# Fitting an Antibody to a Helix-Turn-Helix Protein

A surface that mixes charges, amides and hydrocarbon poses an awkward problem: a binder must cover the greasy parts while compensating each polar group for the water it loses. Such was the site on this helix-turn-helix domain-containing protein from Enterobacterales.

Target sequence: MVNNRSFVERFSIKINDIRVEKNLTIEQLADLASVHRTTIGLIIRNERSPSLQMAKQITDALGIHLSEIIAQIEVEIEIDKGID

Starting antibody Fv: VH: EVQLQQSGAELVKPGASVKLSCTASGFPLIYYFSHWVKQRPEKGLEWIGRIYPEDDDTKYDPKFQDKATITADTSSNTAYLQLSSLTSEDTAVYYCAGSYYSGMQYWGQGTTLTVSS VL: DIQMTQSPASLSASVGETVTITCRASGNIENKLAWYQQKQGKSPQLLVYNANNLEDGVPSRFSGSGSGTQYSLKINSLQPEDFGSYYCQHYLKGLSTFGGGTKLEIK

Predicted structure:
């Protein structure tokens, strides 16, 4: 269970979990998102923060709205901080 | 139910090479960072390096860059540490450890390597 | 390269006492810090990750704190099973370094 992770770490985890569930390789996701394979690897490993545009391209490639991912992350952060 | 099982103790001569293994059960190694950690008798922990098996990305502590090679075989769910040009300084317990976006939450039982004439 | 300086190197305390172990990083590690416990003859076990997140199953008497270059592990109400060695570790950007360790002995 992830408790006090940053927003960007949570994003990396969520997109990677979706990618794995859909059985997409890093290269396949890169092609679908029009993002370089090396950059997808860095983002998944949480070694680079995606730009807003790149986050949009990745979530579109995964078939989910960026807004849905952001909302899930914000809810998780609120719960982990005890603000609800 | 998640386990990292390491290969057995090794006794080798100076100048030889050795390849240690670490097999995961209960999770697919391909999606985790696999680390190798050295501990000499009565010494602390030293990070050797790690691999992210899916994209074969490796990173090493500089002092192990020319000593260690980390590989993984995702089909057998196994990570490997190869040590070359062994000396008495390489005598240690070697741990494999797994992490998922944080600290090393899974540890193998350790493999004792003894380098002796 | 980021180096980790852990102190003290050894520590004796009585059951029921509160102790604090510290780690200083040579540069900002952005809360990418973990604490481990290693009992004699056993593998290390993760206690805390991301500076202050307690790993599942770790007693609540353990806590981590800090930011930037300064981090601490606090153990409230020491128990007999808490003796052993403690290590900090940074993992900034996929690289890692352990601190030198702290041997905790219970009187």
């Amino acid at each position: 269970m992830v408790n006090n992770r940053s927003f960007v770490e949570r994003f990396s985890i969520k997109i990677n979990d979706i990618r794995v569930e859909k059985n997409l390789t890093i290269e396949q996701l890169a092609d679908l998102a029009s993002v370089h394979r090396t950059t997808i690897g860095l983002i998944i490993r949480n070694e680079r923060s995606p730009s807003l545009q790149m986050a949009k391209q990745i979530t579109d490639a995964l078939g989910i709205h960026l807004s849905e991912i952001i909302a899930q992350i914000e809810v998780e952060i609120e719960i982990d901080k005890g603000i609800d | 139910e998640v386990q990292l099982q390491q290969s057995g103790a090794e006794l080798v001569k100076p100048g030889a090479s050795v390849k240690l293994s670490c097999t995961a059960s209960g999770f697919p190694l391909i999606y985790y960072f696999s680390h190798w950690v050295k501990q000499r008798p009565e010494k602390g922990l030293e990070w050797i390096g790690r691999i992210y098996p899916e994209d074969d990305d490796t990173k090493y502590d500089p002092k192990f860059q020319d000593k260690a090679t980390i590989t993984a075989d995702t089909s057998s769910n196994t990570a490997y540490l190869q040590l070359s040009s062994l000396t008495s300084e390489d005598t240690a317990v070697y741990y494999c450890a797994g992490s998922y976006y944080s600290g090393m939450q899974y540890w193998g039982q350790g493999t004792t390597l003894t380098v002796s004439s | 390269d980021i180096q980790m300086t852990q102190s003290p190197a050894s520590l004796s305390a009585s059951v029921g006492e509160t102790v604090t172990i510290t780690c200083r990083a040579s540069g900002n590690i952005e809360n990418k810090l973990a604490w481990y416990q290693q009992k004699q003859g056993k593998s290390p076990q993760l206690l805390v990750y991301n500076a202050n997140n307690l790993e599942d199953g770790v007693p609540s008497r353990f806590s981590g704190s800090g930011s930037g270059t300064q981090y601490s592990l606090k153990i409230n109400s020491l128990q007999p099973e808490d003796f052993g060695s403690y290590y900090c570790q940074h993992y900034l950007k996929g690289l890692s370094t352990f601190g030198g360790g702290t041997k905790l002995e219970i009187k």

Binder residues are marked HC (heavy chain) or LC (light chain), and unmarked residues belong to the target. Numbering runs sequentially along each chain. All structures and outcomes here were computed, and none was checked at the bench.

## Round 1: HC Y100I/LC Y49L

The complex bearing HC Y100I/LC Y49L was predicted to be far looser than the starting one. HC Tyr100, in CDR-H3, had hydrogen-bonded to Asp17, which an isoleucine side chain cannot do, while framework residue LC Tyr49 had grazed Asn3 and Arg5. The variant could not be placed reliably, and neither substitution could be blamed alone. Both were dropped.

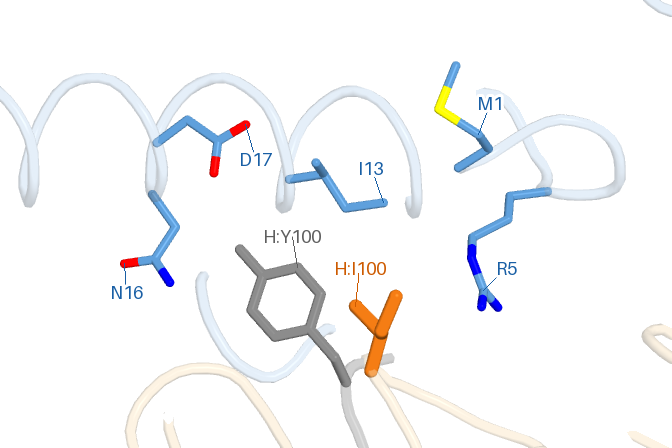
HC Y100I near Asn16 and Asp17, with the old side chain gray, the new one orange and target residues blue. Throughout, dashed lines are the polar contacts of just the one model drawn; the text follows the consensus of the predictions, so the two can differ.

## Round 2: LC N31Y/N50G

LC N31Y/N50G favored binding in the model and became the working design. In CDR-L1, LC Asn31 had lacked a steady partner, whereas tyrosine rested against Asn4. In CDR-L2, LC Asn50 had skimmed Arg5 and Glu9, whereas glycine hydrogen-bonded to Asn4 through its backbone. Together, these gains apparently outweighed the lost packing of LC Asn53 against Asn4 and HC Tyr101 against Arg45.

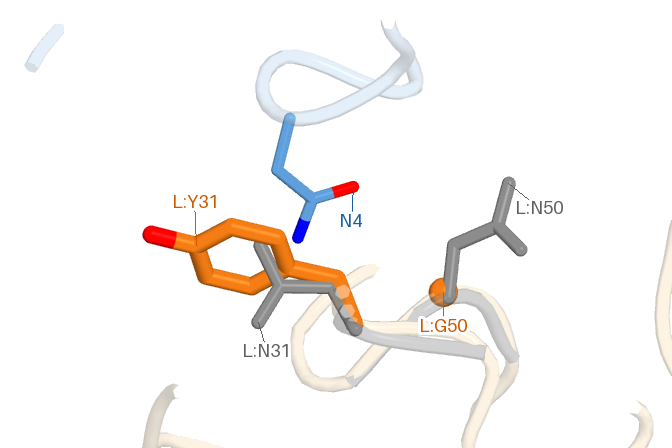
LC N31Y/N50G beside Asn4, with the old binder overlaid on the new pose.

## Round 3: HC Y101W

Predicted binding after HC Y101W was far weaker, so tyrosine stayed. This CDR-H3 residue had nestled against Ile13 and Ile44, hydrogen-bonded to Asn16 and the Ile44 backbone, and engaged Arg5 through its own backbone. Tryptophan gave no trustworthy structure, but its larger ring, lacking a hydroxyl, plausibly fitted poorly.

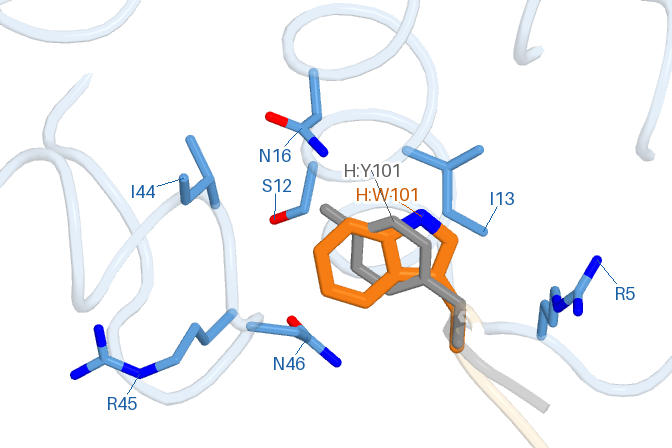
HC Y101W among Ile13, Asn16 and Ile44.

## Round 4: HC S102Y

When HC S102Y was introduced into CDR-H3, modelled binding declined, and it was discarded. Serine's hydrogen bond to Arg5 gave way to ring packing, perhaps a poorer match for a charged partner. Backbone hydrogen bonds from HC Tyr101 to Arg5 and LC Gly50 to Asn4 also vanished, although LC Asn52 gained a bond to the Val2 backbone.

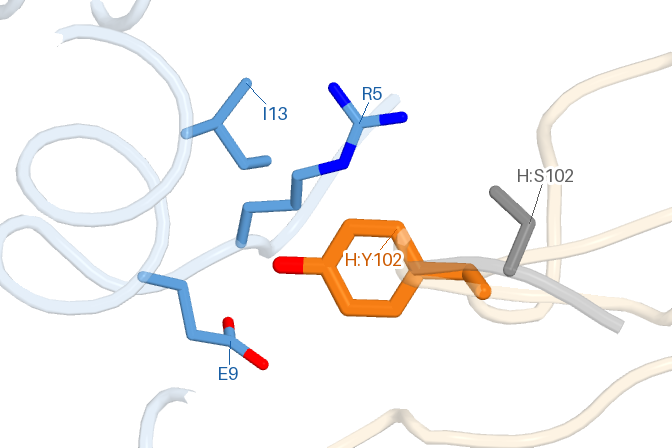
HC S102Y near Arg5, Glu9 and Ile13.

## Round 5: HC Y101N

Assessed computationally, HC Y101N underperformed the working design and was set aside. No dependable pose emerged. Asparagine can hydrogen-bond, but was probably too short to span tyrosine's contacts with Ile13, Asn16 and Ile44.

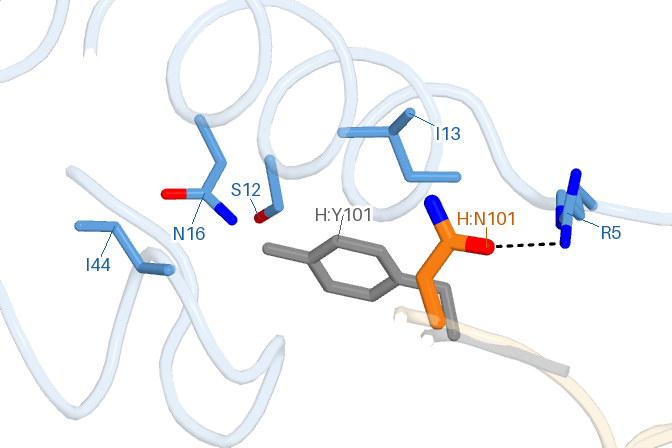
HC Y101N with Ile13, Asn16 and Ile44.

## Round 6: HC Y101F

Given HC Y101F, the model expected diminished binding, and tyrosine was retained. Phenylalanine still lay against Ile13 and Ile44 and also met Arg45, but the hydrogen bonds to Asn16 and the Ile44 backbone disappeared, as did the bond from HC Ser102 to Arg5. Because only the hydroxyl was removed, this suggested that ring packing alone was insufficient.

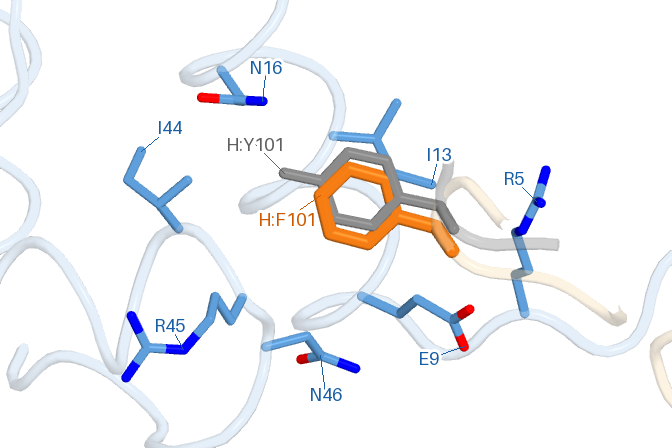
HC Y101F amid Ile13, Asn16, Ile44 and Arg45.

## Round 7: HC Y101D/LC Y31Q

The complex carrying HC Y101D/LC Y31Q was computed to be much looser, and the pair was rejected. It removed the rings facing Ile13 and Asn4, respectively, and may have forced a charge against hydrocarbon. With no credible pose and simultaneous changes, the cause remained uncertain.

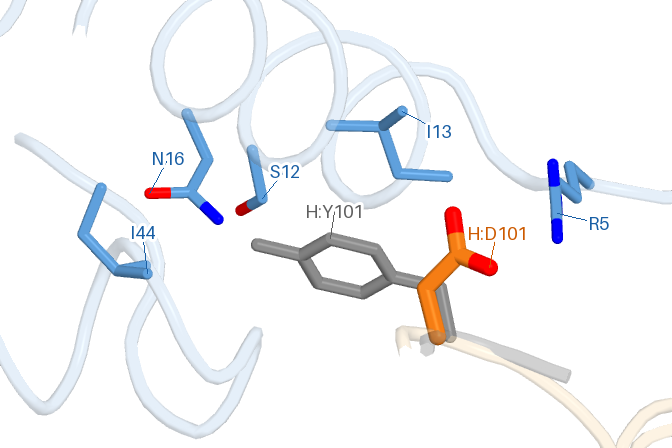
HC Y101D overlaid on the earlier pose, near Ile13, Asn16 and Ile44.

## Round 8: HC S102D

HC S102D was predicted to favor binding and joined the working design. Serine's hydrogen bond to Arg5 became a salt bridge, suggesting that this arginine preferred an opposite charge to a hydroxyl or ring. The HC Tyr101 backbone bond to Arg5 was lost, as in round 4, so that loss alone did not seem decisive.

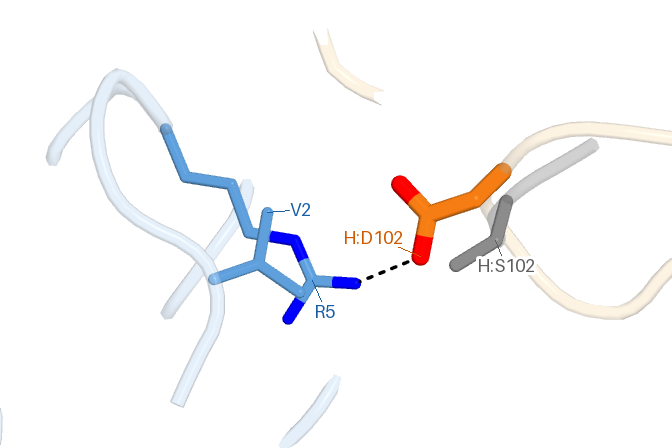
HC S102D beside Val2 and Arg5.

## Round 9: HC Y101V

Binding after HC Y101V was modelled as weaker, and it was not kept. Valine preserved contact with Ile13 but had no polar group for Asn16 or the Ile44 backbone, a likely reason for the decline. LC Asn53 also lost touch with Val2.

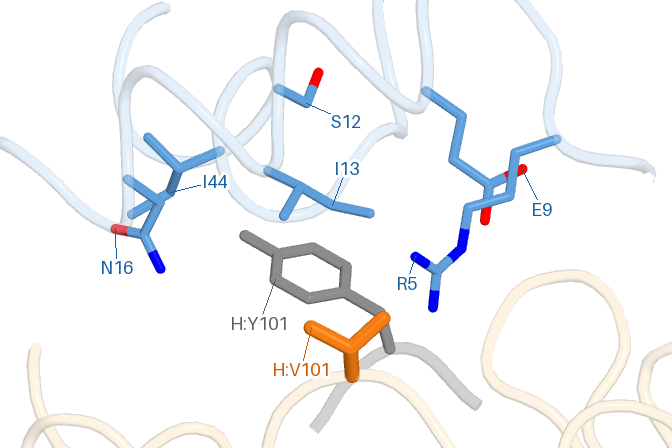
HC Y101V near Ile13, Asn16 and Ile44.

## Round 10: HC D55Y/D57L

When HC D55Y/D57L was introduced, predicted binding fell sharply, so both aspartates stayed. These CDR-H2 residues had formed salt bridges with Arg45, and HC Asp55 had also touched Ile26. The variant had no reliable placement. Stripping negative charge from around Arg45 was a plausible cause, though the substitutions were not separated.

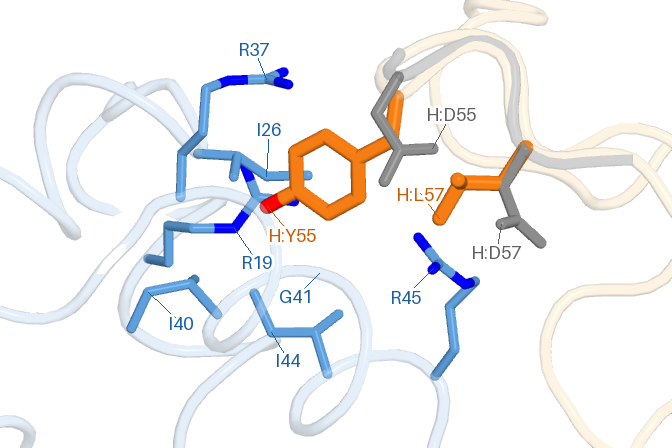
HC D55Y/D57L overlaid on the earlier pose, near Ile26 and Arg45.

## Round 11: HC Y101N

Reassessed with HC Asp102 present, HC Y101N again underperformed in the model and was dropped. This time the contacts were interpretable: asparagine touched Ile13 but missed the hydrogen bonds to Asn16 and the Ile44 backbone. Polarity without reach appeared inadequate.

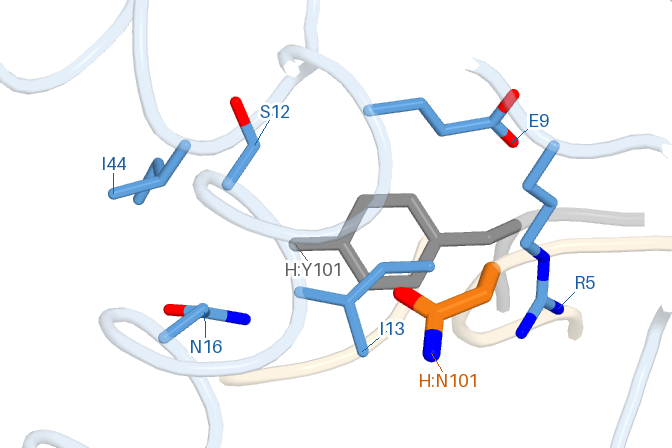
HC Y101N alongside Ile13, Asn16 and Ile44.

## Round 12: LC Y31W

Given LC Y31W, the model expected essentially unaltered binding, and the working design kept tyrosine. Either ring leaned against Asn4, suggesting that this position offered a flat surface without demanding an exact shape.

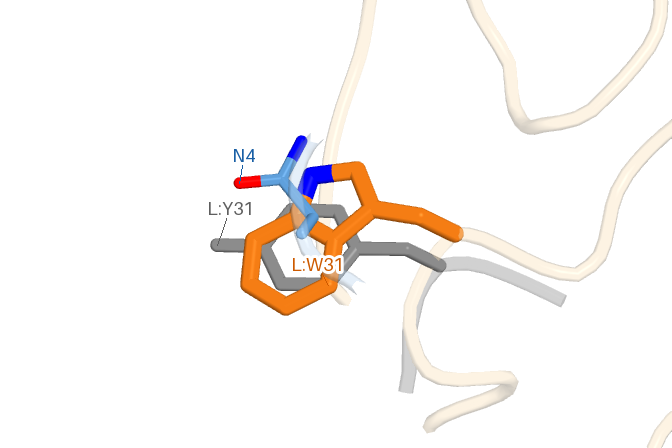
LC Y31W beside Asn4.

## Round 13: HC E54D

The complex bearing HC E54D was predicted to be far tighter, and the substitution was carried forward. This CDR-H2 acid kept its salt bridge to Arg19, its packing against Ile26 and its hydrogen bond to the Ile26 backbone, while adding contact with Thr25.

Nearby, HC Tyr31 gained a hydrogen bond to the Leu24 backbone, and HC Tyr52 met Ile26. Shortening the acid by one methylene may have let the neighboring loops settle closer without sacrificing charge pairing.

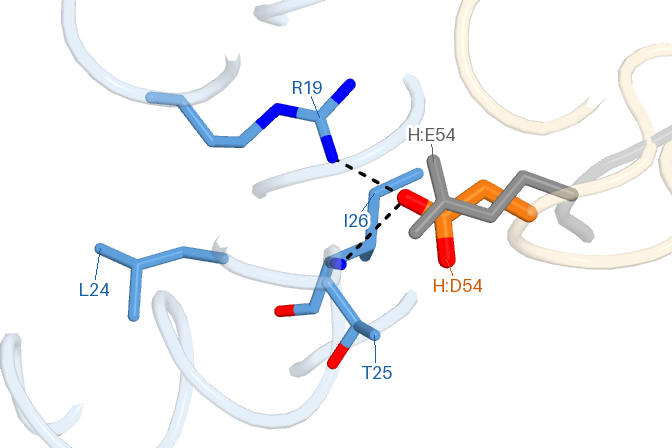
HC E54D with Arg19, Leu24, Thr25 and Ile26.

## Round 14: HC K59H

HC K59H, in CDR-H2, had a roughly neutral influence on computed binding, so lysine remained. Its salt bridge to Glu47 dwindled to a glancing contact, while HC Tyr101 regained packing against Ile44. Either that compensated, or the bridge contributed little.

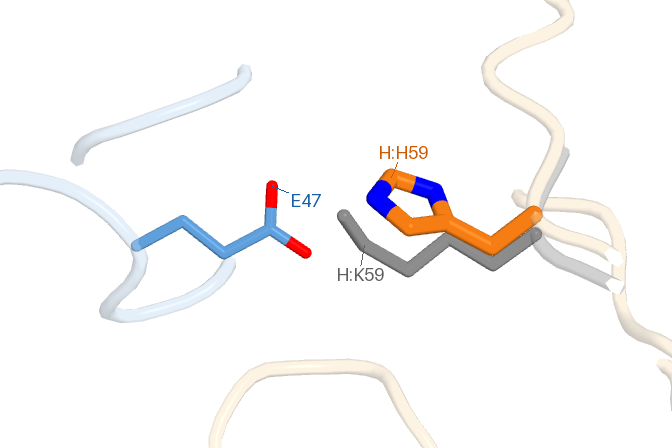
HC K59H beside Glu47.

## Round 15: HC D54P

Expected binding after HC D54P was much weaker, and aspartate stayed. Proline offered no carboxylate for Arg19 or the Ile26 backbone and might also have distorted the loop. No convincing pose was available to distinguish these explanations.

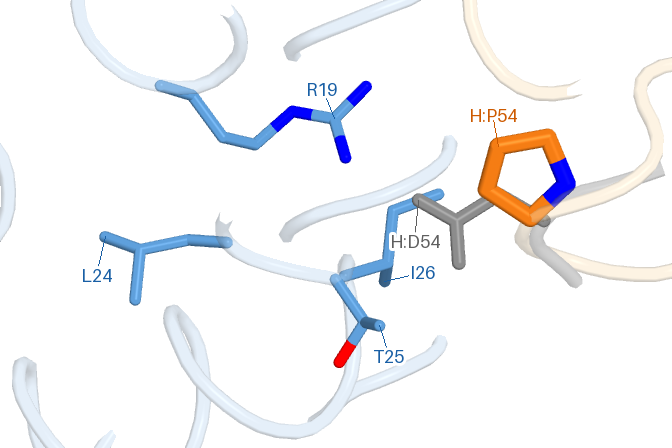
HC D54P overlaid on the earlier pose, near Arg19, Thr25 and Ile26.

## Round 16: HC Y31L

When HC Y31L was introduced into CDR-H1, modelled binding declined steeply, and it was rejected. Leucine still touched Val20 but lost tyrosine's packing against Arg19 and its hydrogen bond to the Leu24 backbone. Hydrophobic contact apparently did only part of the job.

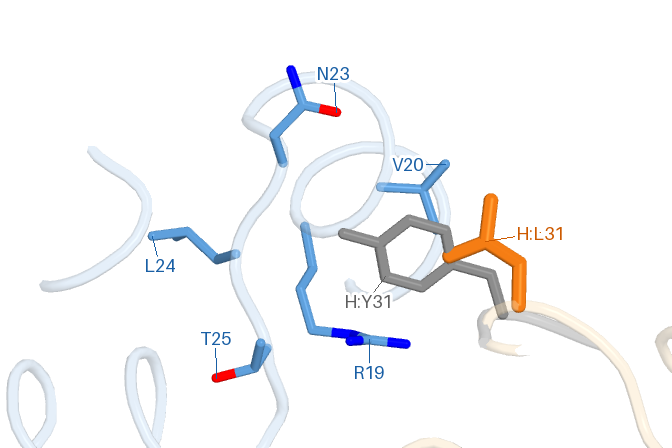
HC Y31L near Arg19, Val20 and Leu24.

## The result: HC E54D/S102D and LC N31Y/N50G

The best design emerged from round 13. It had a confidently modelled interface and was predicted to bind far better than the starting antibody.

Final sequence: VH: EVQLQQSGAELVKPGASVKLSCTASGFPLIYYFSHWVKQRPEKGLEWIGRIYPDDDDTKYDPKFQDKATITADTSSNTAYLQLSSLTSEDTAVYYCAGSYYDGMQYWGQGTTLTVSS VL: DIQMTQSPASLSASVGETVTITCRASGNIEYKLAWYQQKQGKSPQLLVYGANNLEDGVPSRFSGSGSGTQYSLKINSLQPEDFGSYYCQHYLKGLSTFGGGTKLEIK

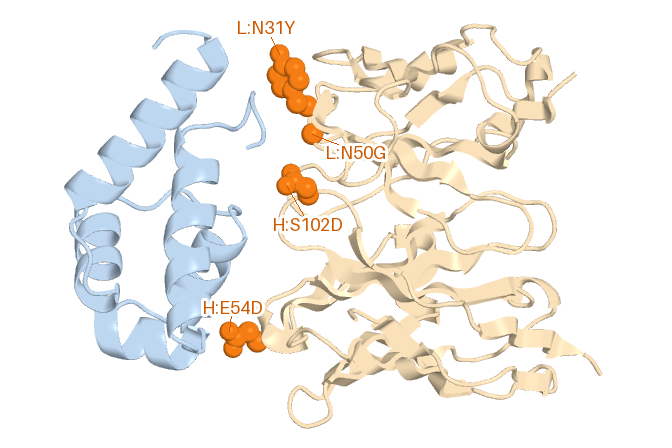
The final complex, with the target pale blue, the binder pale orange and side chains that differ from the start as orange spheres.

## What this target wants

The predictions favored tyrosine where hydrocarbon and hydrogen-bond partners sat together: HC Tyr101 at Ile13, Asn16 and the Ile44 backbone, and HC Tyr31 at Arg19, Val20 and the Leu24 backbone. HC Tyr100, facing Asn16 and Asp17, also seemed worth keeping, although it was changed only alongside LC Tyr49.

They also favored short acids opposite the target's arginines: HC Asp54 for Arg19, HC Asp102 for Arg5 and, tested only as a pair, HC Asp55 and HC Asp57 for Arg45. Near Asn4, they preferred an aromatic ring at LC position 31 together with LC Gly50. HC position 59 tolerated lysine or histidine.

The changes to avoid, by these predictions, were trading those acids for uncharged residues and replacing HC Tyr31 or HC Tyr101 with side chains that offered only part of tyrosine's combination of ring, reach and hydroxyl.